# Nanobody substitutions against a Tannerella serpentiformis sorting-domain protein

The target is the secretion system C-terminal sorting domain-containing protein from Tannerella serpentiformis.

Target sequence: MLRGASEDQIDQTAPQLEAASIRVWAHEGVLYIESDRRTRAEVYTRSGALYKRIDVAEGQTREPLAEGFYVVVIDGKTHKVVVK

Starting nanobody: QVQLQESGGGLVQAGGSLRLSCAASGRTSSIHAMGWFRQAPGKEREFVATISFIIDSTYYTDSVKGRFTISRDNAKNTVYLQMNSLKPDDTAVYYCAALVNPYGSLYTVSSFDYWGQGTQVTVSS

In silico complex, binder last:
Amino acid sequence: MLRGASEDQIDQTAPQLEAASIRVWAHEGVLYIESDRRTRAEVYTRSGALYKRIDVAEGQTREPLAEGFYVVVIDGKTHKVVVK
Amino acid sequence: QVQLQESGGGLVQAGGSLRLSCAASGRTSSIHAMGWFRQAPGKEREFVATISFIIDSTYYTDSVKGRFTISRDNAKNTVYLQMNSLKPDDTAVYYCAALVNPYGSLYTVSSFDYWGQGTQVTVSS
């Protein structure tokens, strides 16, 4: 959330720790992964079969995928996405 | 090596229920999925129900949907098949199977690497 008058919202004396942040979504044929750390993703198809492994950089990673339903596993957590 | 031990088969009247169990032992950390296939006399072994240990998805052949439920014990490498509303057409030897190849499809017989000895389920009319 961007605030043009963020000075009114600056009342913390120390930065807050955010929970580990990995976000996964898809847009126009591309899988996006936003990660706060270097990690690895495994992409599974609807049939439960492993499709590919993706090296995930800190920041945003983009991976073109064929249209379909996928389950992306990162650090033991699953993320369901539909790539159109 | 993975060893699979089935139990719970038997004779039951149509409309009845049975619960099958399959316990895996040996190198179980390599297992990605487990499930059940069945073979009736004169027919080929067919997919019944499987569960992925990786993505927690379950798969069922159409003829058992709504009647059979596959589940696992998270603390053990054990899967169960709850079979309700049994029909004579469900009569078969039921085989437990385990998949270790991550590229294998969960509803394809040839994807599964380890098999139990089978347990007979007989549904009388």

Every structure and outcome here is computed, not measured, so real binding could turn out differently. Residues are numbered sequentially along each chain, not by an antibody scheme.

## I54L, I55T, Y59K, Y103F

Is the candidate with I54L, I55T, Y59K and Y103F predicted to strengthen or weaken binding to the target?

Prediction: It weakens binding by a large margin, and the starting design stays in place. In CDR2, Ile54 packs against the target's Tyr44, Ile55 covers Tyr44 and Val71, and the side chain of Tyr59 hydrogen-bonds to the backbone of Arg46 and Gly48 while packing on Ser47. In CDR3, Tyr103 packs on the target's Leu50 and hydrogen-bonds to Arg53. With all four replaced, the model no longer settles on a binding pose. One likely factor is that Phe103 has no hydroxyl with which to keep the Arg53 bond.

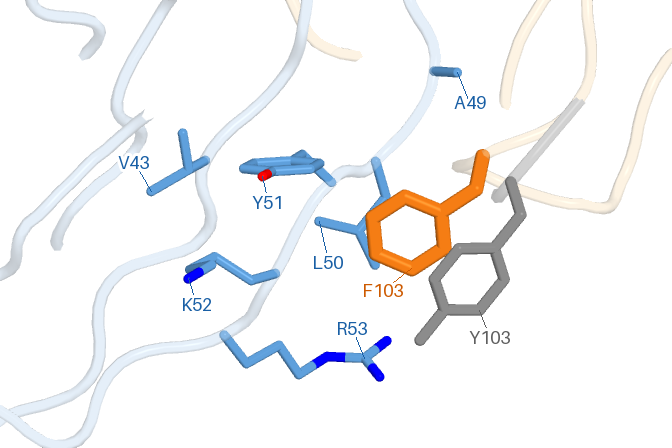
Close-up of Y103F laid onto the earlier design's pose, with the old side chain gray, the new one orange, and target residues Val43, Ala49, Leu50, Tyr51, Lys52 and Arg53 blue. Each close-up shows one of several predicted models, with close polar atoms joined by dashes; the text goes by what most predictions agree on, which may be fewer bonds.

## H32F, Y103T, G104R, Y107T

We are deciding which designs to keep: should the candidate with H32F, Y103T, G104R and Y107T bind the target worse than the best design so far?

Prediction: Yes, much worse, so none of these substitutions is kept. His32, in CDR1, has no steady contact with the target, and Gly104 only grazes the target's Gly48 and Ala49. The two CDR3 tyrosines do more: Tyr103 engages Leu50 and Arg53, and Tyr107 packs on Ser47. No trustworthy pose emerges for the candidate. Swapping two aromatic rings for small threonines probably costs packing, though the four changes cannot be separated.

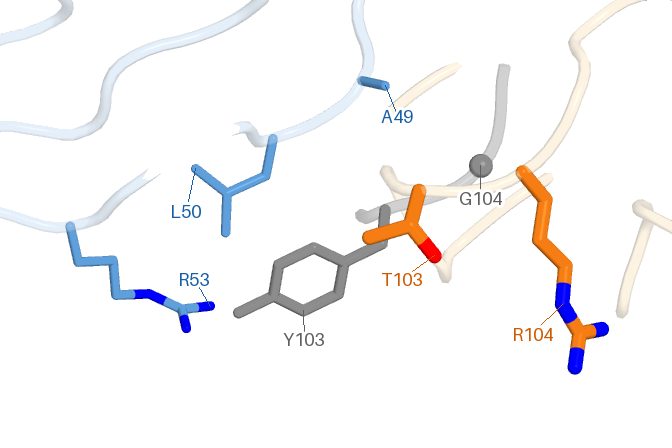
Close-up of Y103T and G104R, with target residues Ala49, Leu50 and Arg53.

## S57L, Y103E, L106T

Tag the candidate with S57L, Y103E and L106T as better, worse or tie.

Prediction: Much worse; the starting design remains the reference. Ser57, in CDR2, makes no steady target contact. Leu106, in CDR3, shares a backbone-to-backbone hydrogen bond with the target's Ser47 and packs on Gly48, while Tyr103 holds Leu50 and Arg53. The modelled complex is too uncertain to show what replaces those contacts. Glu103 carries a charge opposite to Arg53's, but it probably cannot make up for the lost aromatic surface.

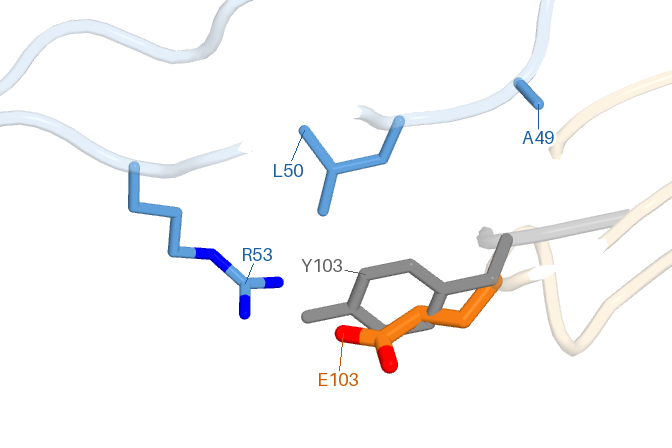
Close-up of Y103E laid onto the earlier design's pose, with target residues Ala49, Leu50 and Arg53.

## Y59Q, Y103R, G104K

How would Y59Q, Y103R and G104K together change the nanobody's engagement with the target?

Prediction: They weaken it, and the starting design is retained. This time the pose is clear enough to read. Gln59 still packs on the target's Ser47 but loses Tyr59's hydrogen bonds to the backbone of Arg46 and Gly48. Arg103 gives up Leu50 and the Arg53 bond, and bonds instead to the backbone of the target's Tyr51. Lys104 just grazes Ala49. Elsewhere, Ile55 gains packing on Gly48, but Leu106 loses its backbone bond to Ser47. Arg103 also sits close to Arg53, and that like-charge repulsion is a plausible part of the cost.

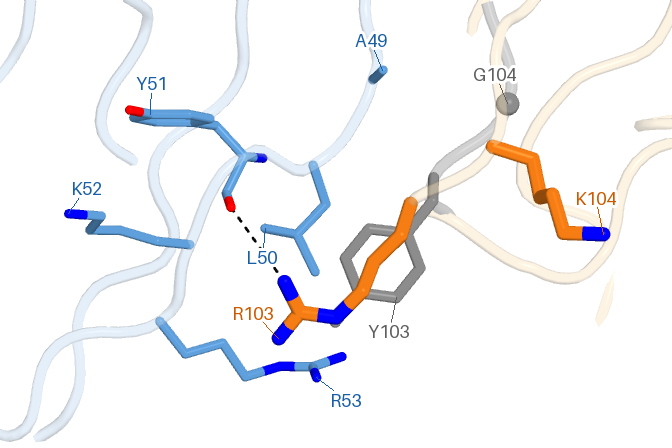
Close-up of Y103R and G104K, with target residues Ala49, Leu50, Tyr51, Lys52 and Arg53.

## Y103L, G104T, L106R, Y107N

A colleague wants this checked: is the version with Y103L, G104T, L106R and Y107N a better binder than the best design so far?

Prediction: No, it's a much poorer binder, and nothing carries forward. All four positions are in CDR3. Before the change, Tyr103 holds the target's Leu50 and Arg53, Leu106 bonds to Ser47 through its backbone and packs on Gly48, Tyr107 packs on Ser47, and Gly104 adds little. Afterwards the predicted placement is unreliable. Leu103 is still greasy, but it cannot hydrogen-bond to Arg53 through its side chain, which may be part of the problem.

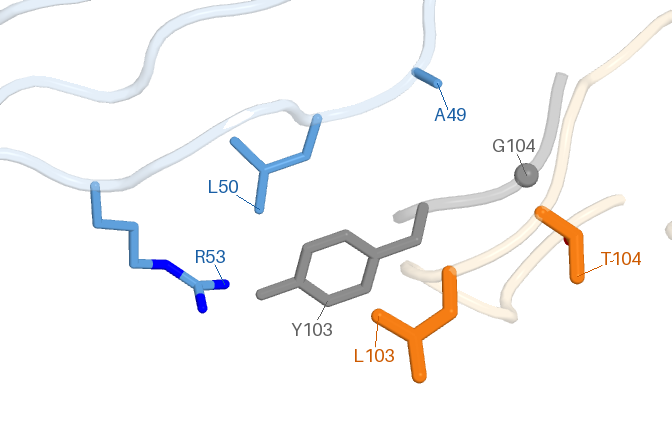
Close-up of Y103L and G104T laid onto the earlier design's pose, with target residues Ala49, Leu50 and Arg53.

## Y59N, Y103R, L106Y

Does the candidate with Y59N, Y103R and L106Y represent an improvement in binding to the target?

Prediction: No, a large regression, so the starting design holds its place. Tyr59 in CDR2 and Leu106 in CDR3 both work on the target loop around Ser47 and Gly48, while Tyr103 reaches Leu50 and Arg53. The model finds no dependable arrangement once all three change. Asn59 is smaller than tyrosine and has no ring, so it probably covers Ser47 less well.

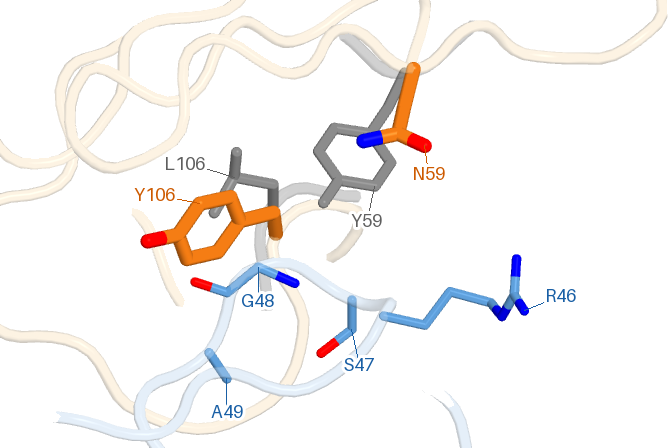
Close-up of L106Y and Y59N laid onto the earlier design's pose, with target residues Arg46, Ser47, Gly48 and Ala49.

## Y59F, P102S, Y103I, S105A

Is the candidate with Y59F, P102S, Y103I and S105A predicted to strengthen or weaken binding?

Prediction: It weakens binding by a wide margin, and all four substitutions are dropped. Pro102, in CDR3, packs on the target's Leu50 and pairs with it backbone to backbone. Ser105 lightly touches Ser47 and Ala49, while Tyr59 and Tyr103 make the contacts already described. No new contacts can be read with confidence. Phe59 keeps the ring but lacks the hydroxyl, so it cannot replace the side-chain bonds to Arg46 and Gly48. That may contribute to the loss.

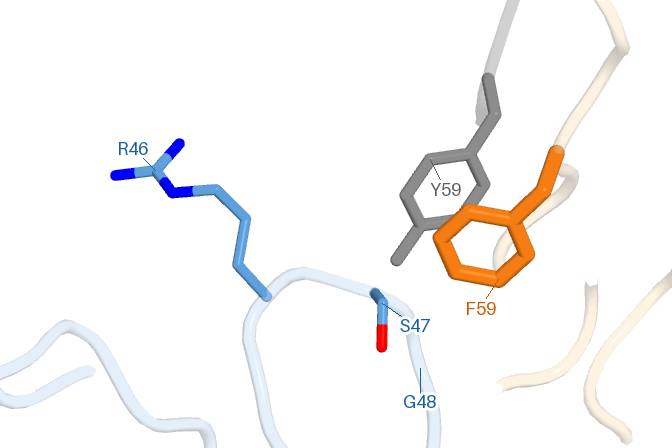
Close-up of Y59F, with target residues Arg46, Ser47 and Gly48.

## Y59D, P102A, S105V, L106I

Still choosing what to keep: should the candidate with Y59D, P102A, S105V and L106I bind worse than the best design so far?

Prediction: Yes, much worse, and the starting design stays the reference. Tyr59 and Leu106 contact the target's Ser47 and Gly48, Pro102 holds Leu50, and Ser105 sits lightly against Ser47 and Ala49. The candidate's own pose is left unresolved. L106I is a mild change on paper, whereas Y59D swaps a large aromatic residue for a small charged one, so Asp59 is a reasonable suspect, though not an isolated one.

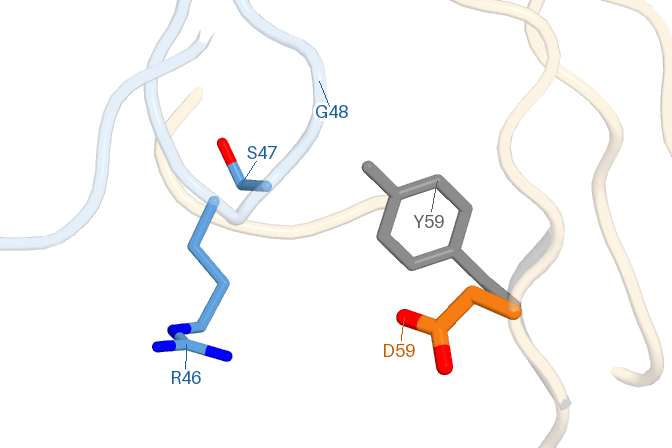
Close-up of Y59D laid onto the earlier design's pose, with target residues Arg46, Ser47 and Gly48.

## I55V, S57L, G104R, S105A

Tag the candidate with I55V, S57L, G104R and S105A as better, worse or tie.

Prediction: Better. All four substitutions carry forward as the new best design. Val55 keeps Ile55's packing on the target's Tyr44 and Val71. Leu57, where serine had no steady contact, now lightly touches Phe69, Val71 and the side of Lys80. Arg104 and Ala105 keep the same light contacts as the residues they replace. The extra greasy surface from Leu57 may help, but the four changes arrive together and none can claim the gain.

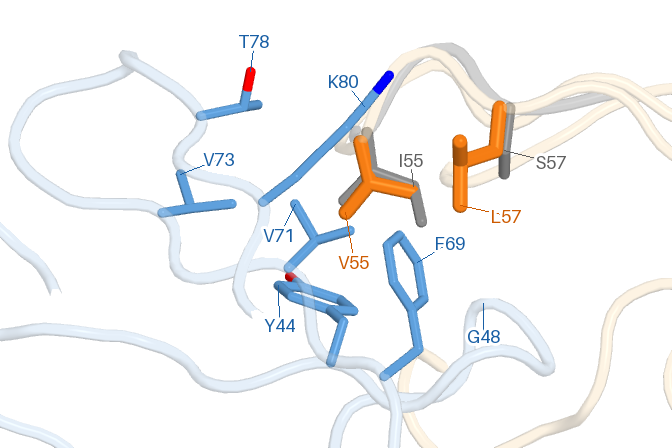
Close-up of I55V and S57L, with target residues Tyr44, Gly48, Phe69, Val71, Val73, Thr78 and Lys80.

## V55P, Y59S, L106D, Y107D

How would V55P, Y59S, L106D and Y107D change the nanobody's engagement with the target?

Prediction: They weaken it greatly, so the new best design is unchanged. Val55 packs on the target's Tyr44 and Val71, while Tyr59, Leu106 and Tyr107 all converge on the loop around Ser47. After the substitutions, the complex cannot be modelled with confidence. Two neighboring aspartates replace a greasy residue and an aromatic one, which probably suits this packed contact poorly.

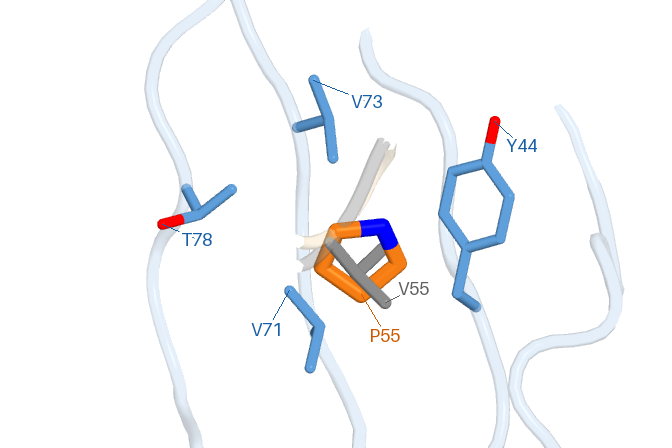
Close-up of V55P laid onto the earlier design's pose, with target residues Tyr44, Val71, Val73 and Thr78.

## H32Q, I54V, Y103E

Another check for a colleague: is the version with H32Q, I54V and Y103E a better binder than the best design so far?

Prediction: No, it's a poorer binder, and none of the three is adopted. The pose survives, so the contacts are informative. Position 32 has no steady target contact before or after, and Val54 packs on the target's Tyr44 just as Ile54 does. The visible loss is at position 103, where Glu103 only brushes Ala49 and Leu50 and makes no bond to Arg53. Losing the aromatic ring is the likeliest reason, although Y103E is not tested alone.

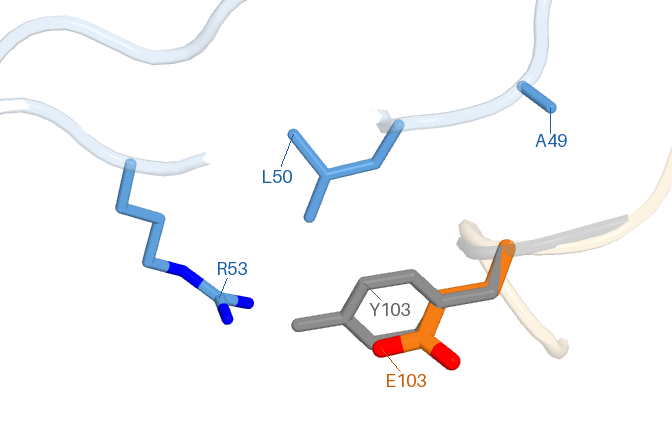
Close-up of Y103E, with target residues Ala49, Leu50 and Arg53.

## L57M, Y59F, P102Y, Y107H

Does the candidate with L57M, Y59F, P102Y and Y107H represent an improvement in binding?

Prediction: No, a large regression, and the best design so far stands. Leu57 makes light contacts with the target's Phe69, Val71 and Lys80. Tyr59 bonds to the loop backbone, Pro102 holds Leu50, and Tyr107 packs on Ser47. None of these can be traced reliably in the candidate. Phe59 again lacks the hydroxyl needed for Tyr59's bonds, a possible factor among four changes.

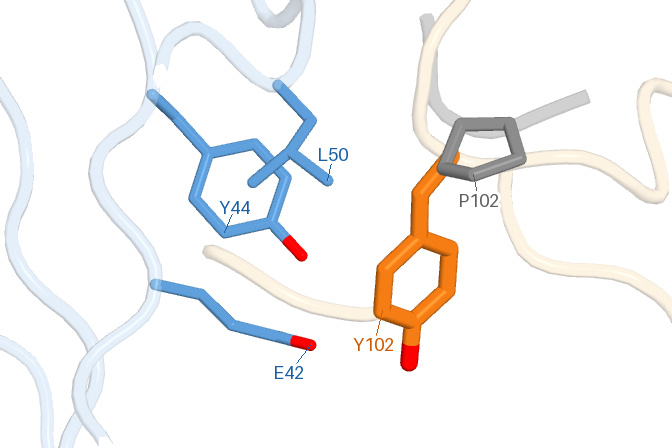
Close-up of P102Y, with target residues Glu42, Tyr44 and Leu50.

## H32Q, S52N, D56E

Is the candidate with H32Q, S52N and D56E predicted to strengthen or weaken binding?

Prediction: It weakens binding by a large margin, so all three are set aside. The contacts do not explain this. His32 in CDR1, and Ser52 and Asp56 in CDR2, have no steady contact with the target, yet the model loses its confident pose. Perhaps the changes disturb the loops themselves, but nothing here shows that.

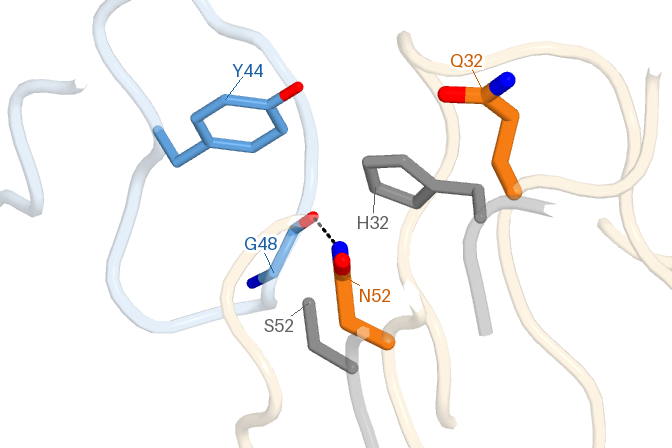
Close-up of S52N and H32Q, with target residues Tyr44 and Gly48.

## Y103E, L106K, Y107W

Back to what to keep: should the candidate with Y103E, L106K and Y107W bind worse than the best design so far?

Prediction: Yes, much worse, and the reference does not move. These CDR3 residues span the target's loop, with Tyr103 on Leu50 and Arg53, Leu106 on Ser47 and Gly48, and Tyr107 on Ser47. The candidate's docking is too uncertain to interpret. Trp107 stays aromatic, but Lys106 puts a charge where a greasy side chain had packed, a likely penalty.

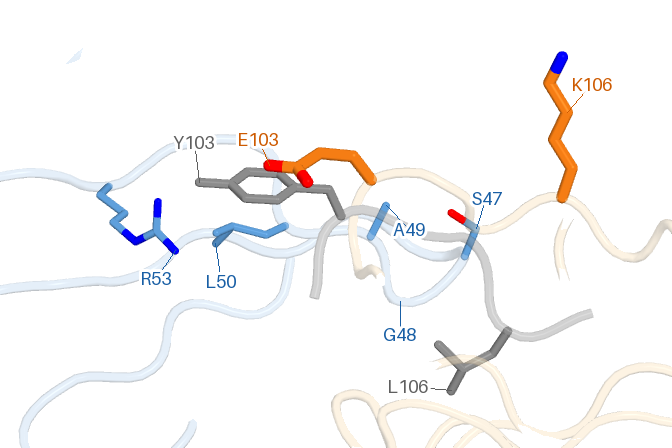
Close-up of Y103E and L106K, with target residues Ser47, Gly48, Ala49, Leu50 and Arg53.

## I54T, V55T, L106F, Y107I

Tag the candidate with I54T, V55T, L106F and Y107I as better, worse or tie.

Prediction: Much worse; none of the four is retained. Ile54 and Val55 pack on the target's strand residue Tyr44, and Val55 also reaches Val71. Leu106 and Tyr107 cover the Ser47 loop. The model offers no firm pose to replace this. Threonine is more polar than isoleucine or valine, so the pair probably suits the greasy Tyr44 and Val71 patch less well.

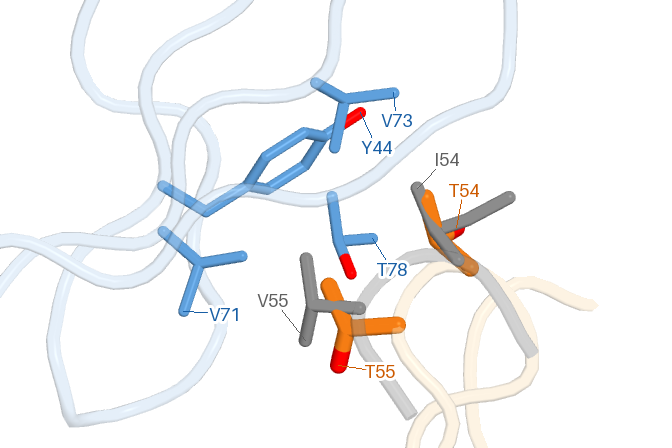
Close-up of V55T and I54T, with target residues Tyr44, Val71, Val73 and Thr78.

## L57R, A105L, L106N

How would L57R, A105L and L106N change the nanobody's engagement with the target?

Prediction: They weaken it greatly, and the best design so far is kept. Leu57 lightly touches the target's Phe69, Val71 and Lys80, Ala105 grazes Ser47 and Ala49, and Leu106 is anchored at Ser47 and Gly48. Those contacts can no longer be placed with confidence. Arg57 would bring a positive charge toward Lys80, which may be unfavorable.

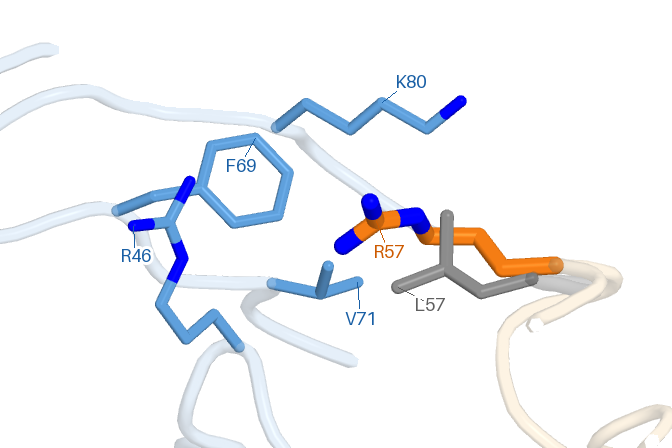
Close-up of L57R laid onto the earlier design's pose, with target residues Arg46, Phe69, Val71 and Lys80.

## H32R, A33G, I54V

One more check: is the version with H32R, A33G and I54V a better binder than the best design so far?

Prediction: Yes, it's the better binder, and all three substitutions are carried forward. Arg32, in CDR1, hydrogen-bonds to the target's Tyr44, where His32 had no steady contact. Position 33 touches nothing steadily before or after, and Val54 keeps Ile54's packing on Tyr44. The new polar contact is the plausible source of the gain, though A33G and I54V came with it.

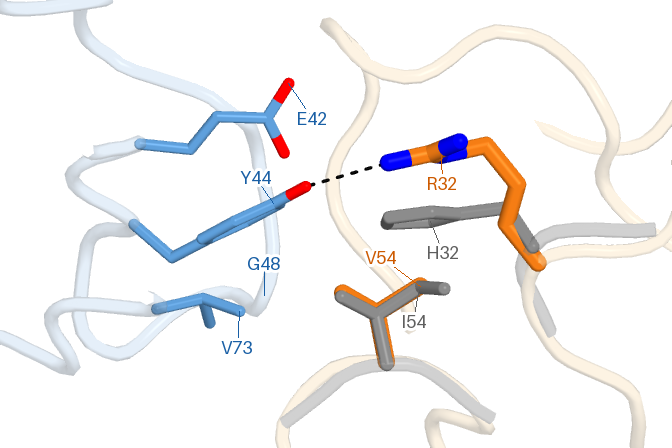
Close-up of I54V and H32R, with target residues Glu42, Tyr44, Gly48 and Val73.

## The final design

The overall best is this last candidate, which combines H32R, A33G, I54V, I55V, S57L, G104R and S105A. It is predicted to bind far better than the starting nanobody.

Final nanobody: QVQLQESGGGLVQAGGSLRLSCAASGRTSSIRGMGWFRQAPGKEREFVATISFVVDLTYYTDSVKGRFTISRDNAKNTVYLQMNSLKPDDTAVYYCAALVNPYRALYTVSSFDYWGQGTQVTVSS

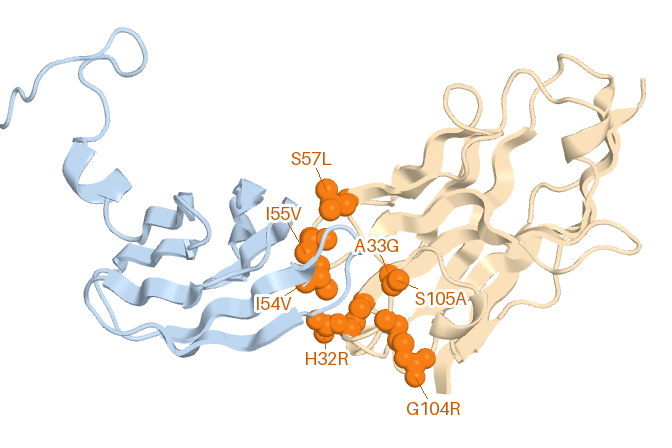
The whole final complex, with the target pale blue, the nanobody pale orange, and the side chains that differ from the start shown as orange spheres.

## What this target wants from a binder

The predictions favor leaving the main CDR3 anchors alone. Tyr103 offers an aromatic ring to the target's Leu50 and a hydrogen bond to Arg53, and every candidate that replaces it, whether with a greasy, polar or charged residue, is predicted to do worse. The same holds for Pro102 on Leu50, and for Leu106 and Tyr107 around Ser47. In CDR2, Tyr59 looks just as valuable, since it needs both its ring and its hydroxyl. These losses always came in combinations, so the cost of each single change remains unknown.

Against the target's Tyr44 and Val71, the predictions favor small, branched, greasy side chains: valine works at positions 54 and 55, while the candidates with threonine at either, or proline at 55, fare worse. Leucine at 57 and arginine at 32 both appear in improved designs and add contacts there. Arg104 and Ala105 are tolerated in the right company.

What to avoid, on these predictions, is charge in place of the tyrosines or Leu106, and the assumption that a residue without target contacts is free to change.